Q: What surface does this nanobody cover on its target, the tRNA(adenine(34)) deaminase from Mesoplasma?

Target: MINLEKYIKEIKIKNDAKDVPVFACLIKNEKIIFKAYNNSYKKWKITGHAEINVINKASQKNKSGNLSEYTLFTTLEPCLMCYGAIKQAKINNVTYLTENIKMSFRNYVNIDEIKIDIKKLDNSKTEANYIKIISDFFKKKRN

Starting nanobody: DVQLQASGGGSVQAGGSLRLSCVASQNIDRFLRMGWYRQVPGSQRERVALIDEYDTGYAGSVEGRFTISRDNAKNSIYLQMNNLKPEDSAVYYCRAILVDTYWGQGTQVTVSS

Computed backbone of the complex, before any changes:
């Protein structure tokens, strides 16, 4: 079982202050095998989303483009770009902590076309704590 | 503690309109996010529309037909639902995020063909 509070606290410490605070990991047998954070600002890469970073880590380490044995967890609902990467990696199970209001893949893809099991965790207090972190990040960026 | 009161549900024929309201027990300008979700029996609640200080977002299935809005003076959010379809039939719930997440009671929407 993922200790969500641990990783929410780690985002505040490990994420670059100018990167969107997102954590992602790949899970096998109830253990985190790979993890990554968003680093698009730090690396000057548009694709430096946590989901892309963790998929690339696993693919490179396993020397395989097939990650179907893993469940992907991410704190923020995947955007359309990350949804595409998840499909390309053949990941069938995804969980996330909170919705991505503006950039959710669900804004662009019909529900009937979604074949991957992508669902939100039911953890209301941890979700609210995380939304506070996201909200504070974007308030600072806009000021 | 936050209480949310959802209302405005009912029965309507396909192509009709309904407007849902959700009134909060405190000033909604303090909330990080509010939104509408819906649920049919045996399924998870699904996101319909979300609103925060800067952005709105809609499920693809309702984009262009539904509009979420907020009135801070009335401590309320609304969901204007136009061109309703039978697949929009569900219990609709409002939700708010402050220090925790809070749910209103559901309001039933039934769209007949």
């Amino acid at each position: 079982m993922i200790n969500l509070e641990k990783y929410i606290k780690e985002i505040k410490i490990k994420n670059d202050a100018k990167d969107v605070p997102v954590f992602a990991c790949l899970i096998k047998n109830e253990k985190i095998i790979f993890k990554a954070y968003n680093n698009s600002y730090k690396k000057w890469k548009i694709t430096g989303h946590a989901e892309i970073n963790v998929i690339n880590k696993a693919s490179q380490k396993n020397k395989s483009g097939n990650l179907s044995e893993y469940t992907l967890f991410t704190t923020l609902e995947p955007c359309l770009m990350c949804y595409g990467a998840i499909k390309q990696a053949k990941i069938n199970n995804v969980t996330y902590l909170t919705e991505n209001i503006k950039m959710s893949f669900r804004n662009y893809v019909n529900i009937d076309e979604i074949k991957i099991d992508i669902k939100k965790l039911d953890n209301s207090k941890t979700e609210a704590n995380y939304i506070k972190i996201i909200s504070d990040f974007f308030k600072k960026k806009r000021n | 503690d936050v209480q949310l009161q959802a209302s405005g549900g009912g029965s309507v024929q396909a192509g009709g309109s309904l407007r849902l309201s959700c009134v909060a027990s405190q000033n909604i300008d303090r909330f990080l996010r509010m939104g509408w979700y819906r649920q049919v029996p045996g399924s998870q609640r699904e996101r319909v529309a979300l609103i925060d200080e800067y952005d709105t977002g809609y499920a693809g299935s309702v984009e262009g037909r539904f509009t979420i809005s907020r009135d801070n003076a009335k401590n309320s959010i609304y969901l204007q639902m136009n061109n309703l379809k039978p697949e929009d039939s569900a219990v609709y719930y409002c939700r708010a995020i402050l220090v925790d997440t809070y749910w209103g009671q559901g309001t039933q929407v039934t769209v007949s063909s």

A: It covers a loop around target E99 and I101 and a helical face from target S124 to R142. Numbering is sequential along each chain, with no antibody scheme. All structures and outcomes here are computed predictions about the interface, not measurements.

Q: What happens with binder changes Y58N, R95N and D100I?

A: Together they are expected to hurt badly, so the start remains the current lead. Binder R95 normally forms salt bridges with target E99 and E127, D100 hydrogen-bonds to target S124, and Y58 grazes target N107. The candidate cannot be placed reliably, perhaps because those polar links are missing.

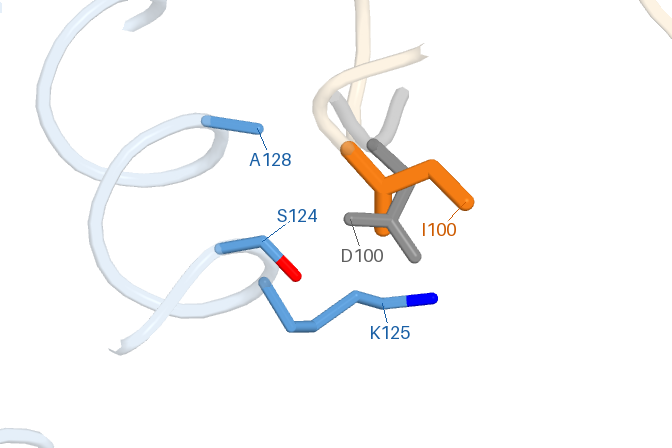
D100I is overlaid on the earlier pose near target S124, K125 and A128, with the old side chain gray, the new orange and the target's residues blue. Dashes in these pictures mark polar contacts in a single prediction; a bond that most other predictions lack is treated as absent in the text.

Q: And V99D?

A: It makes a better predicted binder and becomes the current lead. Either side chain at this CDR3 position only brushes target K125 and A128, so contacts don't explain the gain. The nearby lysine may attract aspartate.

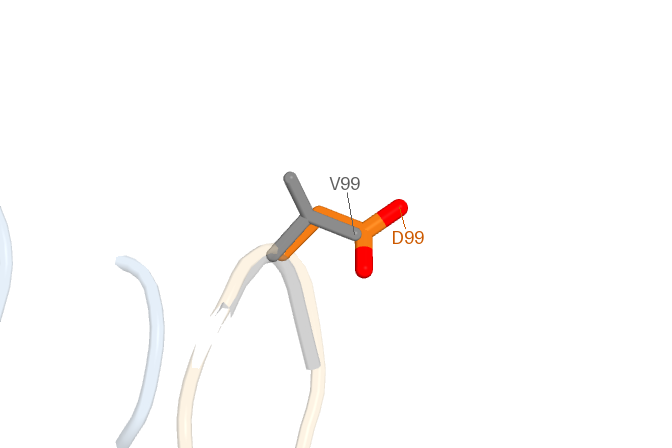
V99D is shown with no target residue close enough to draw.

Q: What about R33H?

A: The calculation strongly disfavors it. This CDR1 arginine hydrogen-bonds to target T98 and the E99 backbone, pairs with E99's charge, and rests against I101 and I131. Histidine, shorter and mostly neutral, probably cannot do all that, and no dependable binding arrangement emerges.

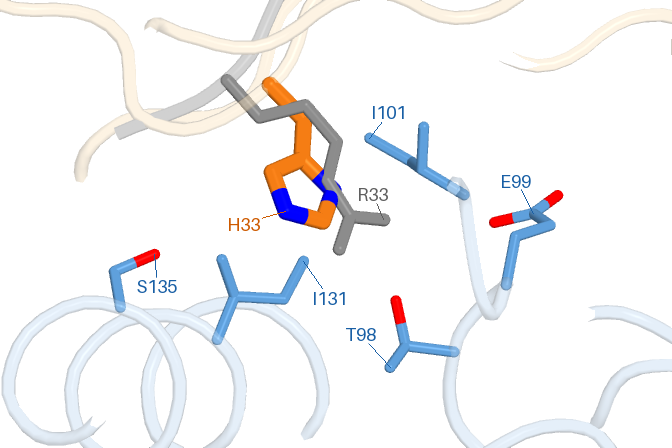
R33H is shown with target T98, E99, I101, I131 and S135.

Q: Suppose R33H comes with L50V and D55W?

A: That candidate comes out far behind in the prediction, with its placement uncertain. In the current lead's CDR2, L50 lies against target E99 and I101, and D55 against target K102. Losing the arginine could account for the drop by itself.

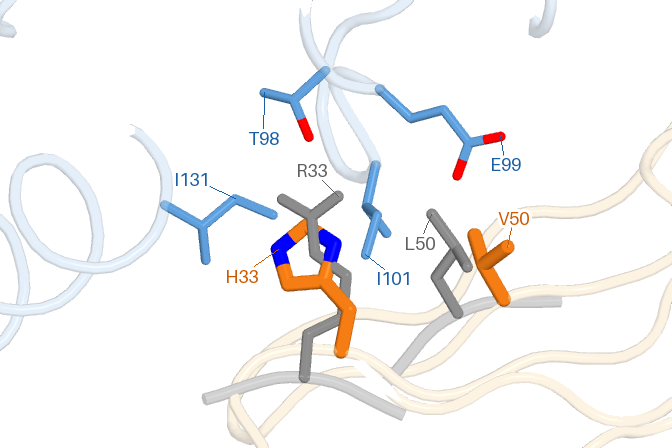
R33H and L50V appear beside target T98, E99, I101 and I131.

Q: How do R33N, Y54Q and I97V fare?

A: The modelled interaction gets much weaker. Binder N33 loses the bonds to target T98 and E99, and Q54 scarcely reaches target R142, where tyrosine packed. Binder V97 keeps isoleucine's contacts with target A128 and I131, which suggests the other changes cost more.

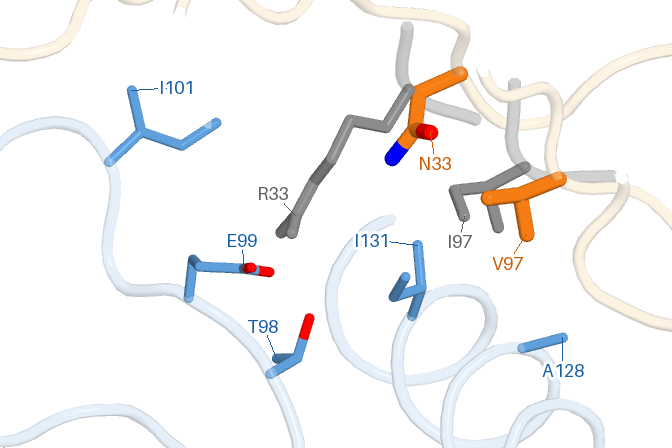
R33N and I97V are drawn with target T98, E99, I101, A128 and I131.

Q: What of Y54F, D55K and T56V in CDR2?

A: This set is expected to help, and all three join the current lead. Binder F54 packs against target F138 and K139 as well as R142; a ring without the hydroxyl may better suit their nonpolar parts. Binder position 55 shifts from target K102 to I101, position 56 stays peripheral, and binder E53 gains a salt bridge to target R142. No single change can take the credit.

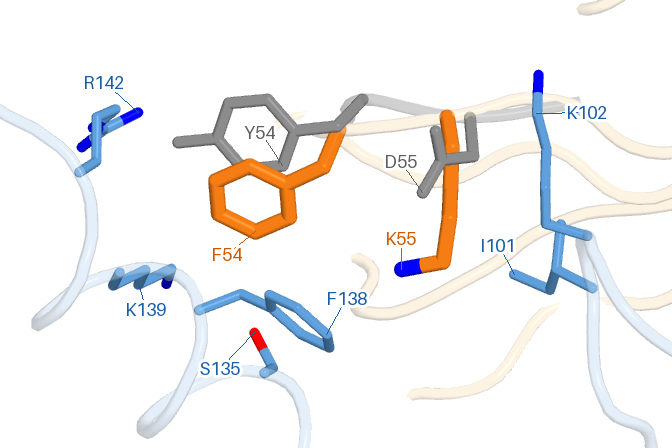
Y54F and D55K are shown with target I101, K102, S135, F138, K139 and R142.

Q: And R33K, R95G and D100N?

A: They give a far poorer predicted binder, without a trustworthy pose. The original residues bond to target T98, E99, E127 and S124. Lysine keeps arginine's charge but not its branched hydrogen-bonding group, while glycine and asparagine remove charges; any of these could matter.

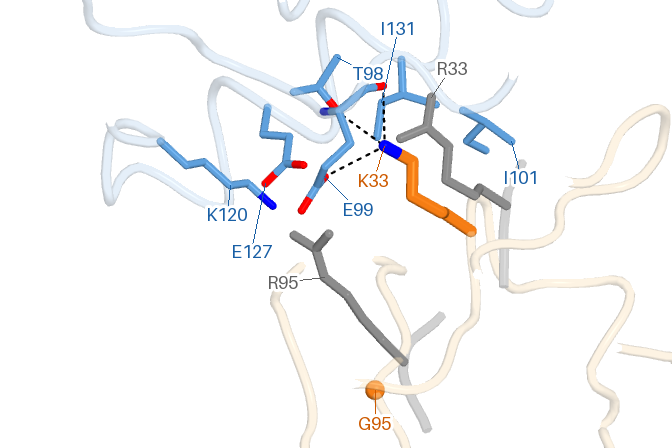
R33K and R95G appear with target T98, E99, I101, K120, E127 and I131.

Q: What does E53D do?

A: The prediction is essentially level, so the current lead stays. The shorter acid trades a salt bridge with target R142 for a backbone hydrogen bond to it, suggesting that the bridge is dispensable.

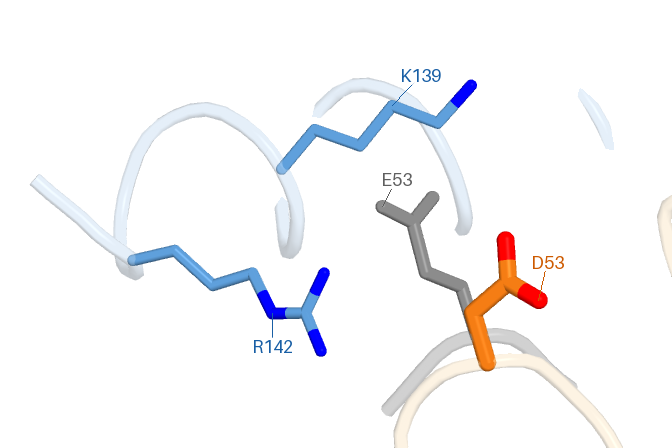
E53D is drawn near target K139 and R142.

Q: How about R33V, V56M and D100H?

A: They are heavily disfavored by the calculation, which finds no convincing fit. Binder V56 was marginal, so the likelier causes are losing R33's bonds to the target loop, which a valine side chain cannot make, and disturbing D100's hold on target S124 and K125.

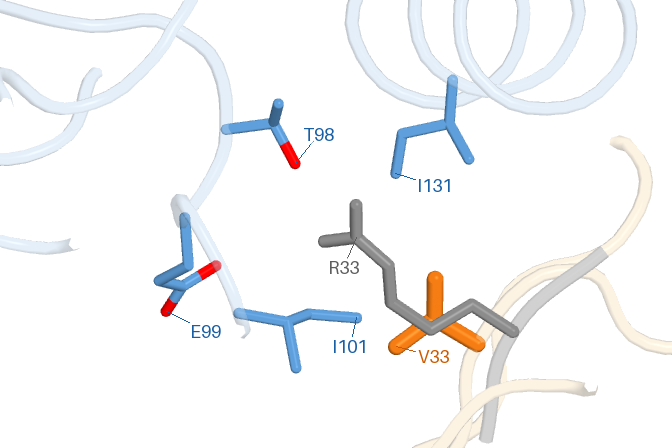
R33V is shown with target T98, E99, I101 and I131.

Q: And D29S, E53D and T101G?

A: The modelled interaction gets stronger, making this the current lead. Binder S29 in CDR1, like the aspartate before it, has no steady contact. Binder D53 gives up the bridge to target R142, and G101 eases away from target S124. Binder D100 gains a hydrogen bond to the target K125 backbone, possibly because glycine lets CDR3 adjust. Yet binder R95 loses its bridge to target E99, and D52 its packing against target I101, so contacts explain this only partly.

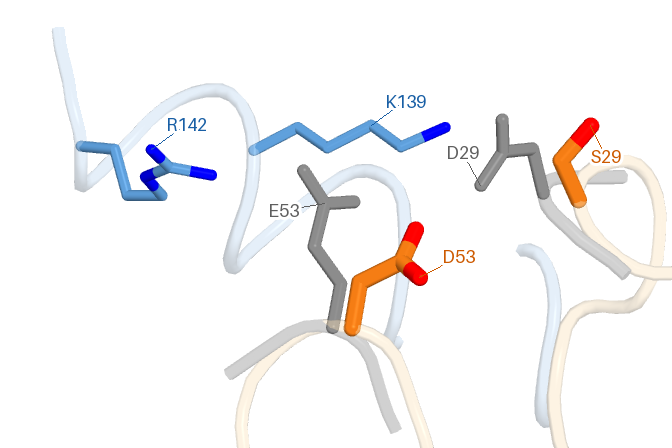
E53D and D29S appear with target K139 and R142.

Q: What follows from R33Q, F54N and I97L?

A: The candidate falls far behind in the prediction. Binder Q33 merely skims arginine's former partners, N54 leaves the patch around target F138, and D100 loses its hydrogen bond to target S124. Gains such as binder L97 reaching target E127 apparently cannot compensate.

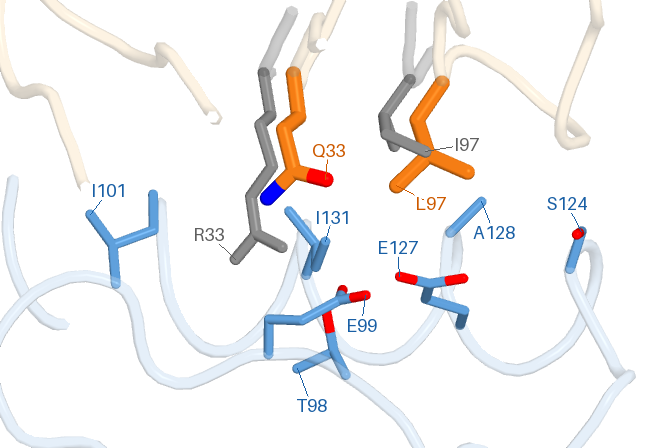
R33Q and I97L are drawn with target T98, E99, I101, S124, E127, A128 and I131.

Q: What about D52F alone?

A: It is expected to hurt. The new CDR2 ring sits against target I101, which aspartate hardly touched, and binder D53 gains a bridge to target R142. However, binder F54 loses target F138 and K139, and K55 loses target I101. The added bulk seems to displace its neighbours.

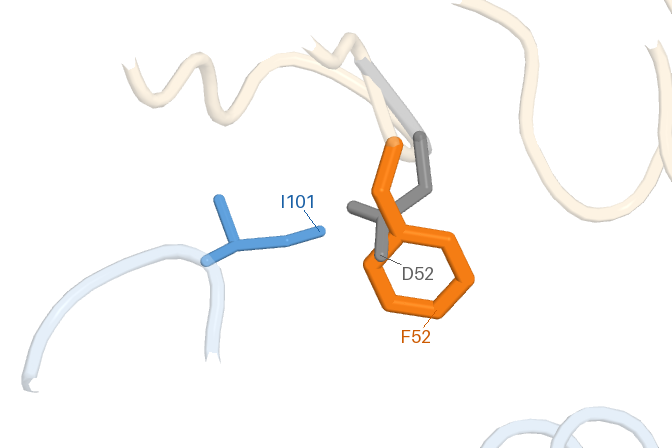
D52F is shown beside target I101.

Q: And F54L, R95H and D100Y?

A: The result is a much poorer predicted binder. Binder L54 keeps only target R142, H95 loses the salt bridge to target E127, and Y100 leans on target K125 without bonding to S124. Thinner contact at both ends of the helical face is a plausible cause.

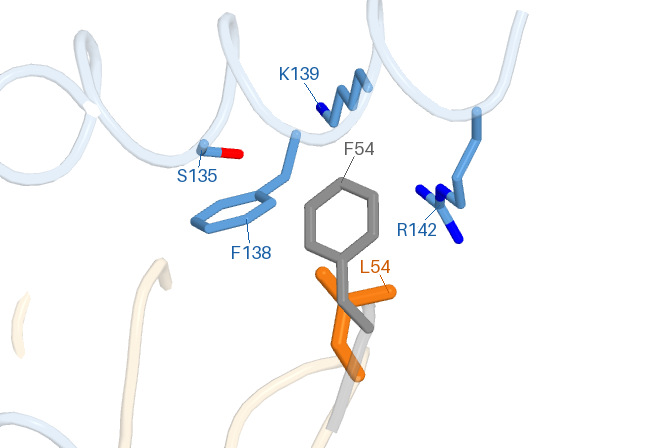
F54L appears with target S135, F138, K139 and R142.

Q: How do V56L, D99G and D100T compare?

A: The calculation disfavors them sharply and yields no reliable placement. Binder V56 and D99 touch the target only lightly, whereas D100 bonds to target S124 and the K125 backbone. Removing both CDR3 acids beside that lysine may be the problem.

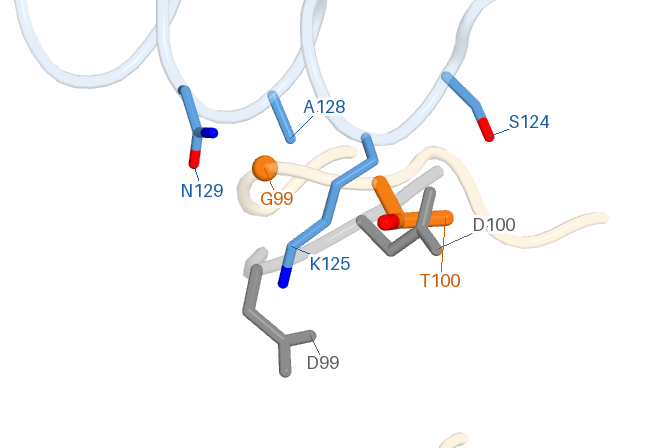
D100T and D99G are overlaid on the earlier pose near target S124, K125, A128 and N129.

Q: What of F54Y, D100W and G101S?

A: Here the modelled interaction weakens greatly. Binder Y54 loses target F138 and K139, and W100 still bonds to target S124 but no longer to the K125 backbone. These losses seem to outweigh binder S101's new backbone bond to target S124 and R95's restored bridge to target E99.

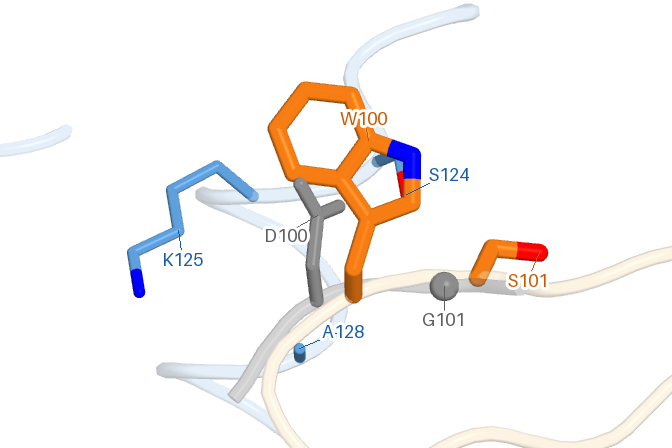
D100W and G101S are drawn with target S124, K125 and A128.

Q: And R33Y, I97V and L98I?

A: They come out far behind in the prediction, with no credible pose. In the current lead, I97 rests on target A128 and I131, while L98 just grazes target A128. Those changes are conservative, so tyrosine's inability to form a salt bridge with target E99 is the likelier cause.

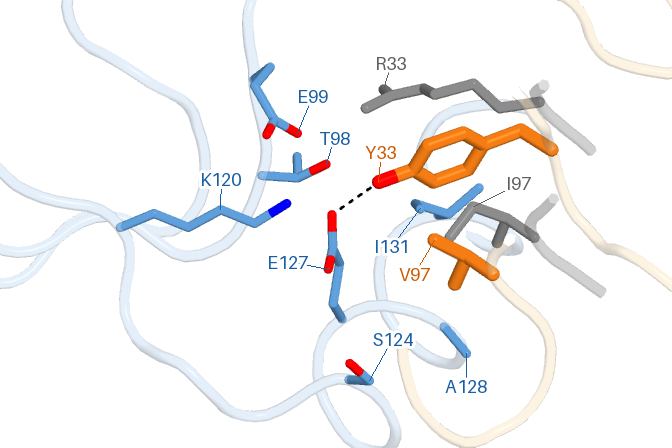
R33Y and I97V appear with target T98, E99, K120, S124, E127, A128 and I131.

Q: Which design is best overall?

A: The one carrying D29S, E53D, Y54F, D55K, T56V, V99D and T101G. It is a far better predicted binder than the start, with a confidently modelled interface.

Final nanobody: DVQLQASGGGSVQAGGSLRLSCVASQNISRFLRMGWYRQVPGSQRERVALIDDFKVGYAGSVEGRFTISRDNAKNSIYLQMNNLKPEDSAVYYCRAILDDGYWGQGTQVTVSS

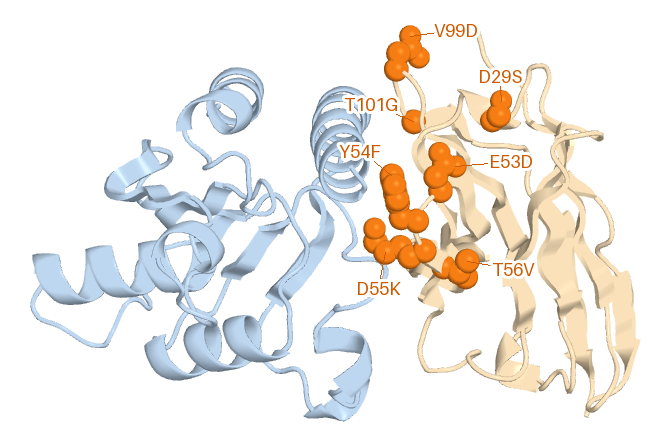
The final complex shows the target in pale blue, the binder in pale orange and the changed side chains as orange spheres.

Q: So what does this target want from a binder?

A: The predictions favor arginine at binder position 33, long and charged enough to engage target T98 and E99 while lying across I101 and I131. Binder Y37 also hydrogen-bonds to target E99, and nonpolar binder L32, L50 and I97 cover the surface around target I101, A128 and I131.

At one end of the helical face, they favor binder F54 against target F138, K139 and R142. At the other, they favor binder R95 paired with target E127, and small acids at binder 99 and 100 near target S124 and K125. The evidence for binder 54, 95 and 100 is less certain, since they change only in combinations.

The predictions argue against replacing binder R33, removing those CDR3 charges, or putting a bulky ring at binder 52, where a new contact comes at its neighbours' expense.